Substitutions in a nanobody against an Acidobacteriota helix-turn-helix protein

The nanobody covered a largely helical surface on its target, a DNA binding HTH domain-containing protein from an Acidobacteriota bacterium. The patch ran from the end of one helix through a short loop and along the next helix, and took in a segment from later in the chain. Everything said here about structures and binding outcomes came from computational prediction, not measurement.

Target sequence: MAEQNLNGRLYQIVDELVCRGVTLEQARREFERQFIVASLKSNRGNFCRSARSLGVHRNTLRNKVSDLGIGAEDYDLPGRRQPRRRGRPVNGAAVPEAPTS

Starting nanobody sequence: QVQLVESGGGLVQAGGTLKLSCAASGSGPTIYIMAWYRQAPGKQRELVASIHGNGRTDYADSVKGRFTISKDNAENTLYLRMNSLKPEDTAVYYCKADALYLGRELEYWGQGTQVTVSS

Folding the sequences together gives this model.
């Protein structure tokens, strides 16, 4: 089923973000994060190839990855066991038990 | 990883004023909504007020005209100014943040701060 072309789908996403009160800077930050992670996945974690495909210098890519909080686990291939940092829950104090529907 | 720390709670007489603060720290996820919730003993947690990235605010009917939510983007701090406090406002007040990260929508909660309004 062909629902929409790429541009139409992007339009709907942007409209939703605006309706949720997302600012341009917030949207740009999240889009950039997802774009960079997709490129790193496509290039099997190779920063030099990813920087080239993204149109940036590799040092620029490293800075963006750091500033956006992207870790290796965000782009590593599925099915590989990775060493985990010991005992670090993702923000344990914000565990979903707080919200009740 | 985002951390939220509330402060400013305490004991106050009816008709009084308090200002709650919630300092947000950490990096990574993009926070786009912040809110105050409260939970009184024996009741379900309820939304008090929310503020969006674009400045839009929403308030529970019970607090409209008495409470004001605001955010200092430079200090990444959420505020709730509570005027004309009533005993019914007695509750633990929680700060909440909604955030985006790699296609996920994440929720973060503070530990809460007690507000007690005496008659």
């Amino acid at each position: 089923m062909a629902e929409q072309n790429l541009n139409g789908r992007l339009y709907q996403i942007v409209d939703e973000l605006v309706c949720r009160g997302v600012t341009l800077e917030q949207a740009r930050r999240e889009f950039e994060r997802q774009f960079i992670v997709a490129s790193l996945k496509s290039n099997r974690g190779n920063f030099c190839r990813s920087a080239r495909s993204l149109g940036v210098h590799r040092n620029t890519l490293r800075n963006k990855v750091s500033d956006l909080g992207i870790g290796a686990e965000d782009y590593d291939l599925p099915g590989r066991r990775q060493p985990r940092r010991r005992g670090r829950p993702v923000n344990g104090a914000a565990v979903p038990e707080a919200p009740t529907s | 990883q985002v951390q939220l720390v509330e402060s400013g709670g305490g004991l106050v007489q009816a008709g009084g004023t308090l200002k709650l603060s919630c300092a947000a720290s950490g990096s990574g996820p993009t926070i786009y909504i912040m809110a105050w919730y409260r939970q009184a003993p024996g009741k379900q947690r309820e939304l008090v007020a929310s503020i969006h990235g674009n400045g839009r605010t929403d308030y529970a009917d019970s607090v409209k005209g008495r409470f004001t939510i605001s955010k200092d983007n430079a200090e990444n701090t959420l505020y709730l100014r509570m005027n004309s406090l009533k005993p019914e406002d007695t509750a633990v007040y929680y700060c909440k943040a909604d955030a985006l990260y790699l296609g996920r929508e994440l929720e973060y909660w503070g530990q809460g701060t007690q507000v007690t309004v005496s008659s």

Residues were numbered sequentially along each chain, not by an antibody scheme. At the start, the binder's first recognition loop, CDR1, lay against target Gln26, Arg29 and Arg33 and reached Arg20 and Val22. CDR2 met the target backbone from Cys19 to Gly21, while CDR3 spread over target Glu30, Arg33, Gln34, Val37, Gly69 and Asp74 and formed a salt bridge with Arg20. Each mutant was made from the best design so far, called the template.

Modelling indicated that tyrosine in place of Gly28, with lysine in place of Arg56, weakened the interface. Tyr28 in CDR1 rested against target Leu68 and Gly69 and kept the backbone hydrogen bond to Arg33, but lost that to Arg29. In CDR2, lysine did not reproduce arginine's bond to the backbone of target Cys19, and binder His52 lost its bond to target Arg20. The added packing apparently did not repay these losses.

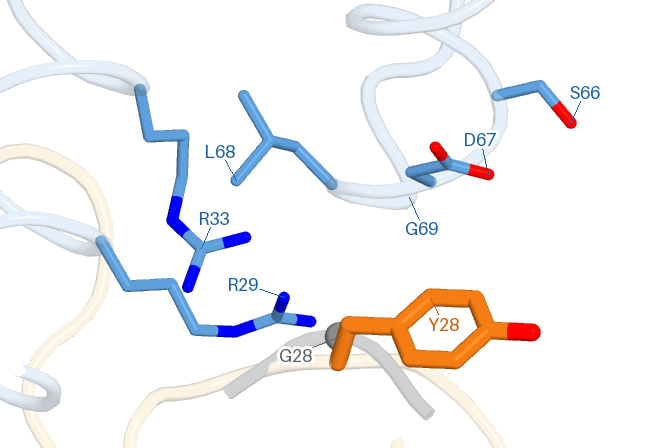
Tyrosine (orange) in place of binder Gly28 (gray), with target Arg29, Arg33, Leu68 and Gly69 (blue). Here and below, any dashes link polar atoms that lie close in one sampled model; the text goes by what most predictions agree on, which may be fewer bonds.

For this binder, tyrosine in place of Arg56 and phenylalanine in place of Tyr101 were predicted to hinder binding severely. In the template, Tyr101 of CDR3 lay against target Arg33 and Asp74 and hydrogen-bonded to Asp74 and the Gly69 backbone. The mutant could not be placed reliably. Phenylalanine's lack of a hydroxyl was a plausible cause, although the arginine that bonded to target Cys19 had gone too.

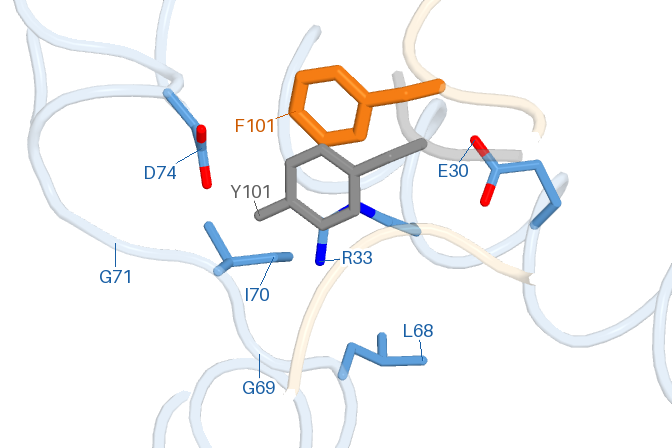
Phenylalanine in place of binder Tyr101, with target Arg33, Gly69 and Asp74.

Carrying glutamine in place of Gly53 and serine in place of Leu102, the modelled complex appeared far less stable than the template's. No dependable arrangement emerged. Leu102 in CDR3 had nestled among target Arg33, Gln34, Val37 and Asp74, a space that a small polar serine would probably fill poorly. Glutamine may also have disturbed the backbone bond between binder Gly53 and target Gly21.

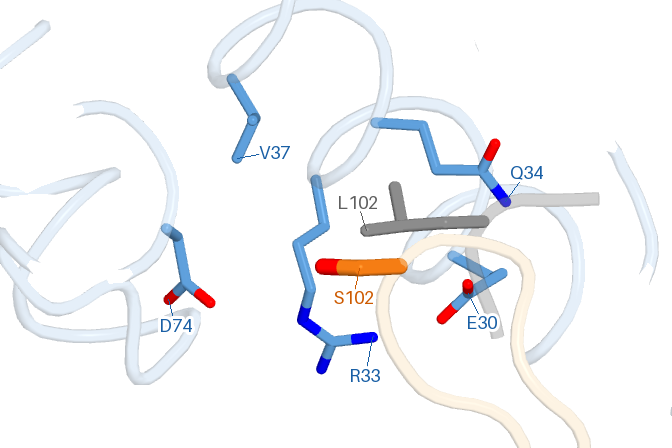
Serine in place of binder Leu102, with target Arg33, Gln34, Val37 and Asp74.

When aspartate in place of Gly28 and glutamine in place of Gly103 were introduced, the predicted complex was weaker. Asp28 touched target Gly69 but, like tyrosine earlier, lost the backbone bond to Arg29. Gln103 found no lasting partner where glycine had grazed target Glu30 and Gln34. Binder Ser27, Tyr32 and Leu102 all gained hydrogen bonds, so the contacts did not readily explain the decline.

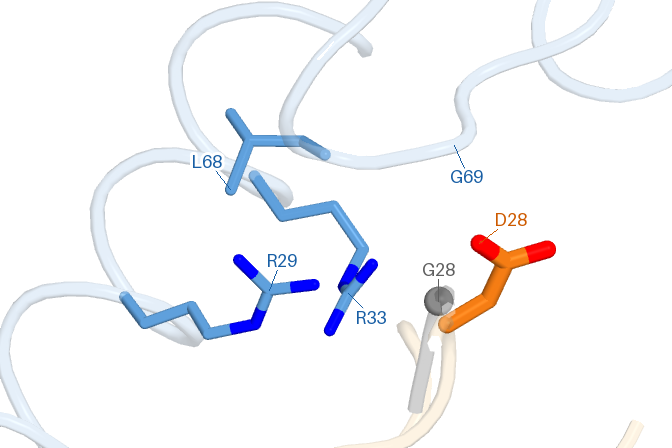
Aspartate in place of binder Gly28, with target Arg29, Arg33 and Gly69.

In comparison to the template, the binder carrying alanine in place of Pro29 and valine in place of Tyr32 showed essentially no change in predicted affinity. Position 29 only brushed target Arg33 either way. Valine kept tyrosine's contact with target Val22 and gave up that with Arg20, suggesting that a smaller nonpolar group could serve at this stage. The starting design remained the template.

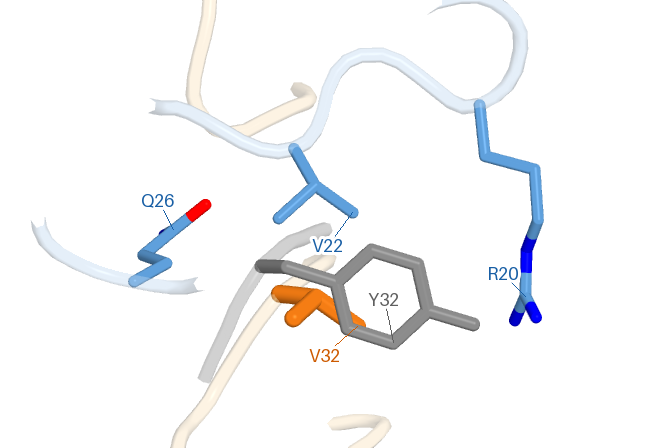
Valine in place of binder Tyr32, with target Arg20, Val22 and Gln26.

Computed binding with glutamate in place of Tyr101 and leucine in place of Tyr108 was greatly impaired. The binder found no convincing position on the target. Since its Tyr108 had made no steady contact, suspicion fell on position 101, where glutamate removed the ring and would bring a negative charge near target Asp74. An indirect effect of the leucine could not be excluded.

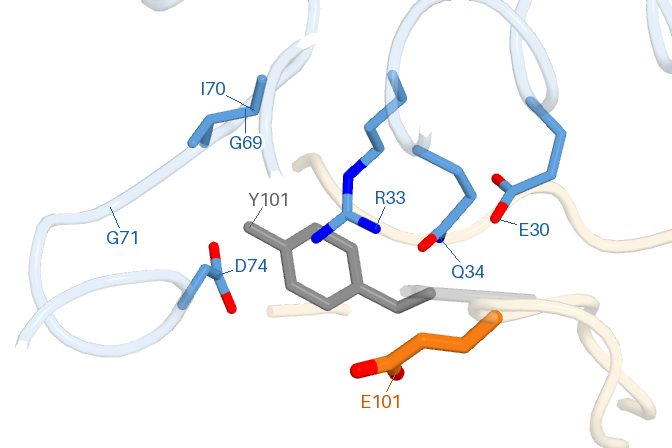
Glutamate in place of binder Tyr101, with target Arg33, Gly69 and Asp74.

According to the model, serine in place of Gly53 and tyrosine in place of Glu105 strengthened the interface. Serine exchanged the backbone bond to target Gly21 for a hydrogen bond to Gln26. In CDR3, glutamate's salt bridge with target Arg20 gave way to a tyrosine that lay against both Glu16 and Arg20 and hydrogen-bonded to each. Binder Tyr32 also gained a bond to Arg20. A ring bearing a hydroxyl may suit these long charged side chains by meeting their stems and tips together. This mutant became the template.

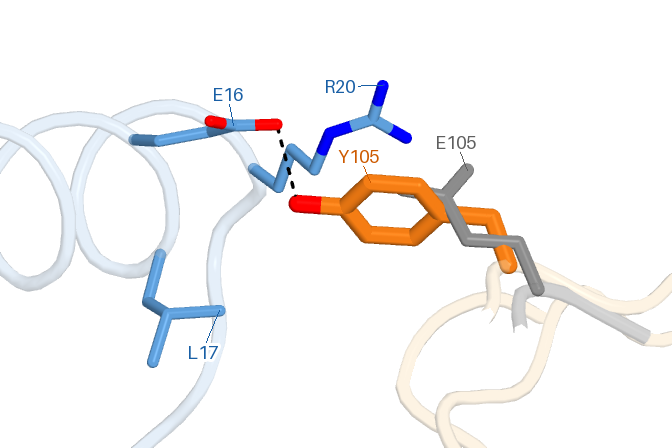
Tyrosine in place of binder Glu105, with target Glu16, Leu17 and Arg20.

Aspartate in place of Tyr32 and glutamine in place of Tyr101 were predicted to hinder this binder greatly. No trustworthy complex was obtained. The substitutions removed aromatic rings from separate parts of the site, one by target Arg20 and Val22 and the other by Arg33 and Asp74, and smaller polar groups presumably could not cover those surfaces.

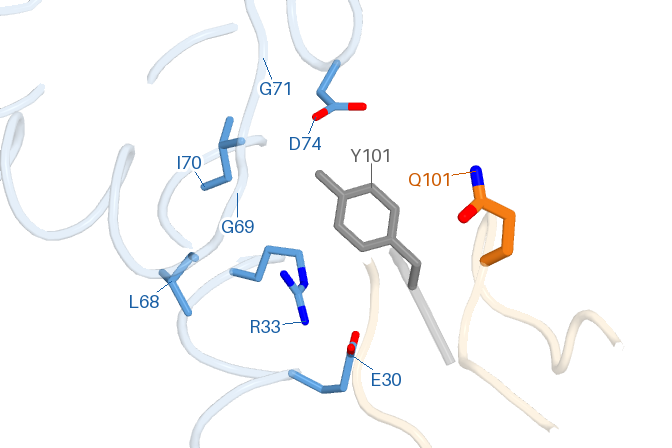
Glutamine in place of binder Tyr101, overlaid on the template's pose, with target Arg33, Gly69 and Asp74.

With glycine in place of Ser53 and aspartate in place of Tyr105, the computed complex appeared less stable than the template's. The contacts reverted to the starting pattern, a backbone bond to target Gly21 and a salt bridge with Arg20. This supported the inference that those interactions were worth less than what serine and tyrosine jointly supplied.

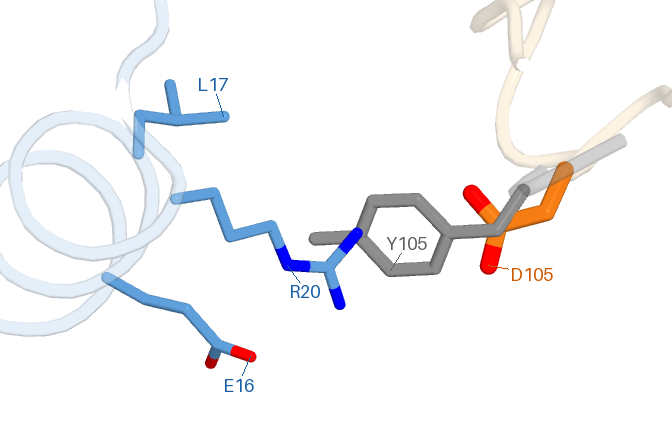
Aspartate in place of binder Tyr105, with target Glu16, Leu17 and Arg20.

Once isoleucine in place of Thr30 and arginine in place of His52 were introduced, the predicted complex was tighter. Threonine had touched target Gln26 and, in this template, hydrogen-bonded to Glu30. Isoleucine lay across target Gln26, Arg29 and Glu30, probably using their hydrocarbon portions. Histidine had by now only skimmed target Arg20 and Gly21, whereas the longer arginine pressed against both and bonded to the Arg20 backbone. Either could have contributed, and both were carried forward.

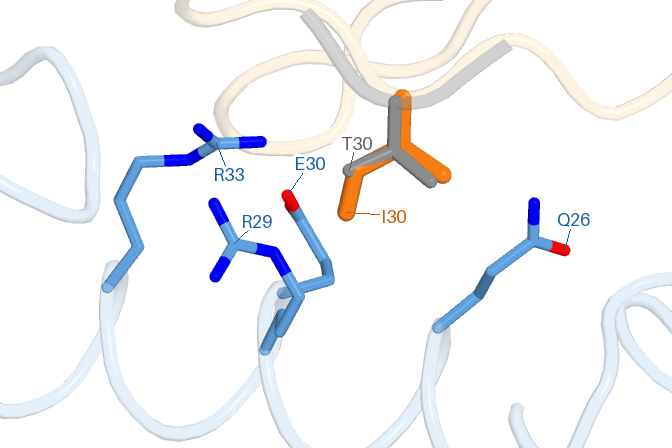
Isoleucine in place of binder Thr30, with target Gln26, Arg29, Glu30 and Arg33.

Relative to the new template, the binder with phenylalanine in place of Tyr32 and leucine in place of Tyr105 showed a loss of predicted affinity. Phenylalanine still sat against target Arg20 and Val22, and leucine against Arg20, but the tyrosines' hydrogen bonds and the contact with target Glu16 disappeared. Nonpolar packing alone seemed a poorer match for this charged patch.

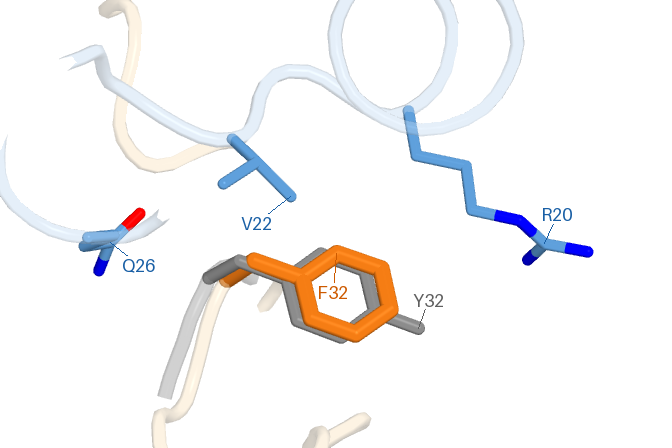
Phenylalanine in place of binder Tyr32, with target Arg20, Val22 and Gln26.

Modelled binding with methionine in place of Ile30 and lysine in place of Tyr105 was badly impaired. The complex was too uncertain for new contacts to be read. Lysine would put a positive charge near target Arg20, and flexible methionine might fit the helix around target Gln26 less well than branched isoleucine, but the effects could not be separated.

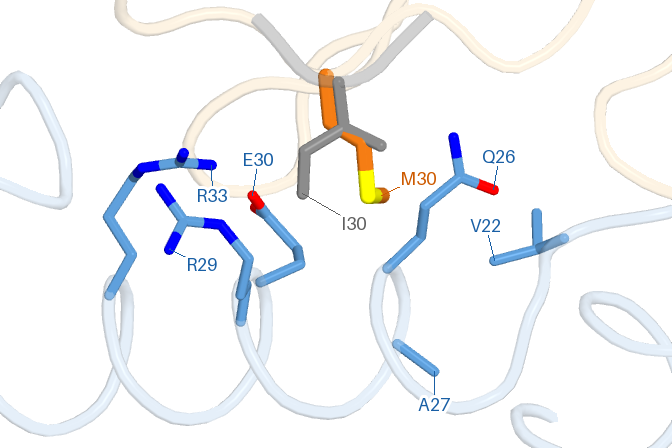
Methionine in place of binder Ile30, with target Gln26, Arg29 and Glu30.

The model indicated that leucine in place of Ile31 and arginine in place of Ile33 strengthened the interface. Leucine kept the backbone bond to target Gln26. The binder's new Arg33 had no persistent target contact, where isoleucine had lightly touched target Arg20, and binder Ile30 lost its packing against target Glu30. The contacts did not explain the gain. Both CDR1 substitutions entered the template.

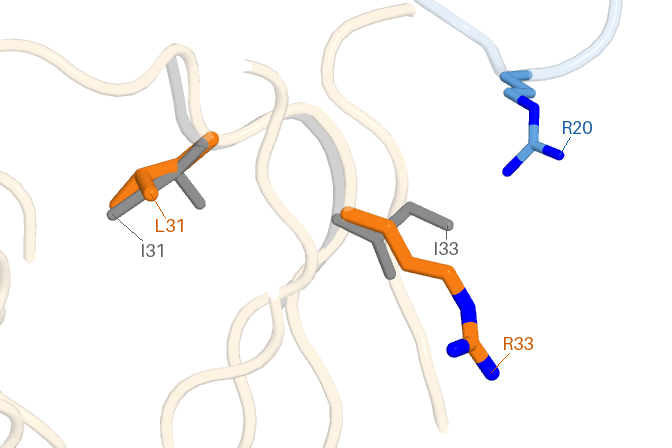
Leucine in place of binder Ile31 and arginine in place of binder Ile33, with target Arg20.

For this nanobody, leucine in place of Ser53 and methionine in place of Arg56 were predicted to hinder binding sharply. Leucine lost the hydrogen bond to target Gln26 and scarcely met Thr23 or Gln26, while neighbouring binder Asn54 lost both its backbone bond and its packing with target Gly21. Position 56 had no steady contact in either template or mutant, so bulk at 53 displacing CDR2 seemed the likelier cause.

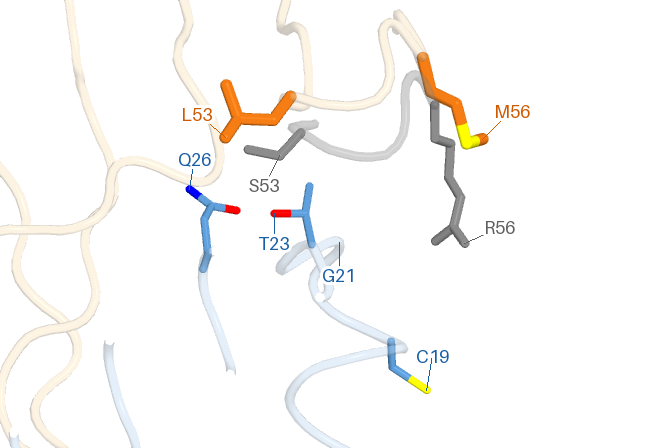
Leucine in place of binder Ser53 and methionine in place of binder Arg56, with target Cys19, Gly21, Thr23 and Gln26.

Carrying threonine in place of Ile30 and tyrosine in place of Arg52, the predicted complex appeared less stable than the template's. Threonine reached target Gln26 but no longer Arg29. Tyrosine still covered target Arg20 and Gly21, without arginine's bond to the backbone. Each position surrendered an interaction, and either loss may have mattered.

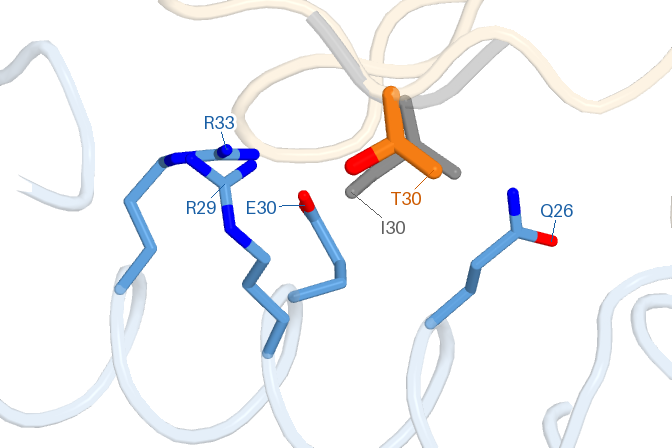
Threonine in place of binder Ile30, with target Gln26, Arg29 and Glu30.

When alanine was put in place of Ser53 and glycine in place of Tyr105, the computed complex was much weaker. Alanine, lacking a hydroxyl, made only glancing contact with target Gly21, Thr23 and Gln26. Glycine offered nothing to target Glu16 or Arg20, which may explain why this mutant suffered more than the one that kept a salt bridge through binder Asp105.

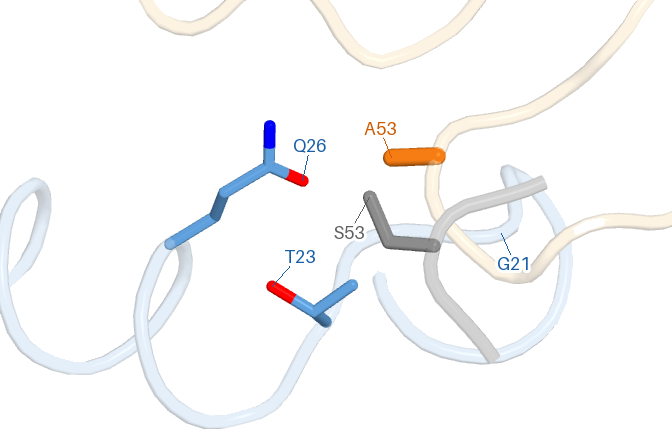
Alanine in place of binder Ser53, with target Gly21, Thr23 and Gln26.

Compared with the template, the binder carrying glutamine in place of Tyr32 and glutamate in place of Arg52 showed a large loss of predicted affinity. Glutamine retained contact with target Val22 and glutamate with Gly21, but both lost their packing and hydrogen bonds with Arg20. Binder Ile30 regained contact with target Glu30, apparently too little to compensate.

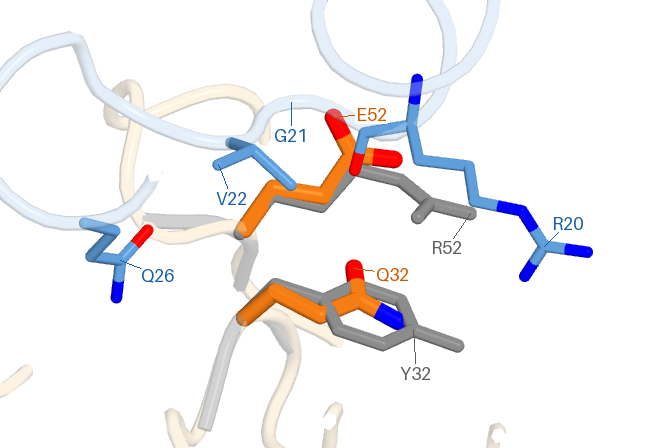
Glutamine in place of binder Tyr32 and glutamate in place of binder Arg52, with the template overlaid on the mutant's pose beside target Arg20, Gly21 and Val22.

The best design overall carried isoleucine in place of Thr30, leucine in place of Ile31, arginine in place of Ile33, arginine in place of His52, serine in place of Gly53 and tyrosine in place of Glu105. Its interface was modelled with confidence, and its predicted binding was far better than at the start.

Final nanobody sequence: QVQLVESGGGLVQAGGTLKLSCAASGSGPILYRMAWYRQAPGKQRELVASIRSNGRTDYADSVKGRFTISKDNAENTLYLRMNSLKPEDTAVYYCKADALYLGRYLEYWGQGTQVTVSS

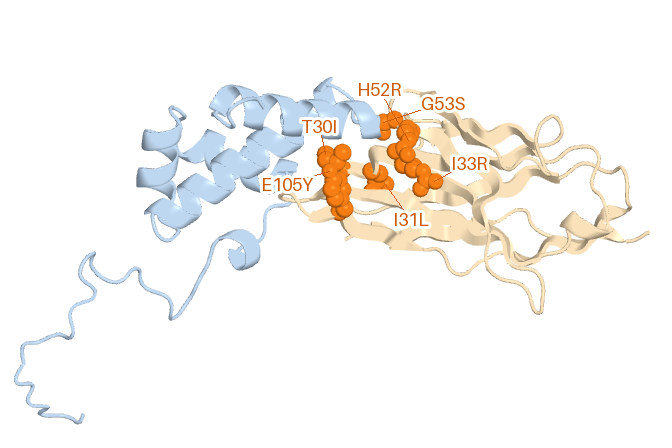
The final complex, with the target pale blue, the binder pale orange and side chains that differ from the start as orange spheres.

Because substitutions came in pairs, preferences at single positions remained inferences. The predictions favored surrounding target Arg20 with side chains that both packed and hydrogen-bonded: binder Tyr32, Arg52 and Tyr105, the last also reaching target Glu16. Near target Gln26 and Arg29, they favored a small hydroxyl-bearing residue at binder position 53 and a branched nonpolar one at 30. Binder Tyr101 and Leu102 supplied a hydroxylated ring and hydrophobic bulk around target Arg33 and Asp74, while binder Leu31 and Arg33 were favored together for unexplained reasons.

On the binder, the predictions argued against replacing Gly28, Tyr101 or Leu102, adding bulk at 53, or putting glutamate at 52. They also disfavored lysine or glycine at 105 and aspartate or glutamine at 32, although valine had been tolerated at 32 in the starting design.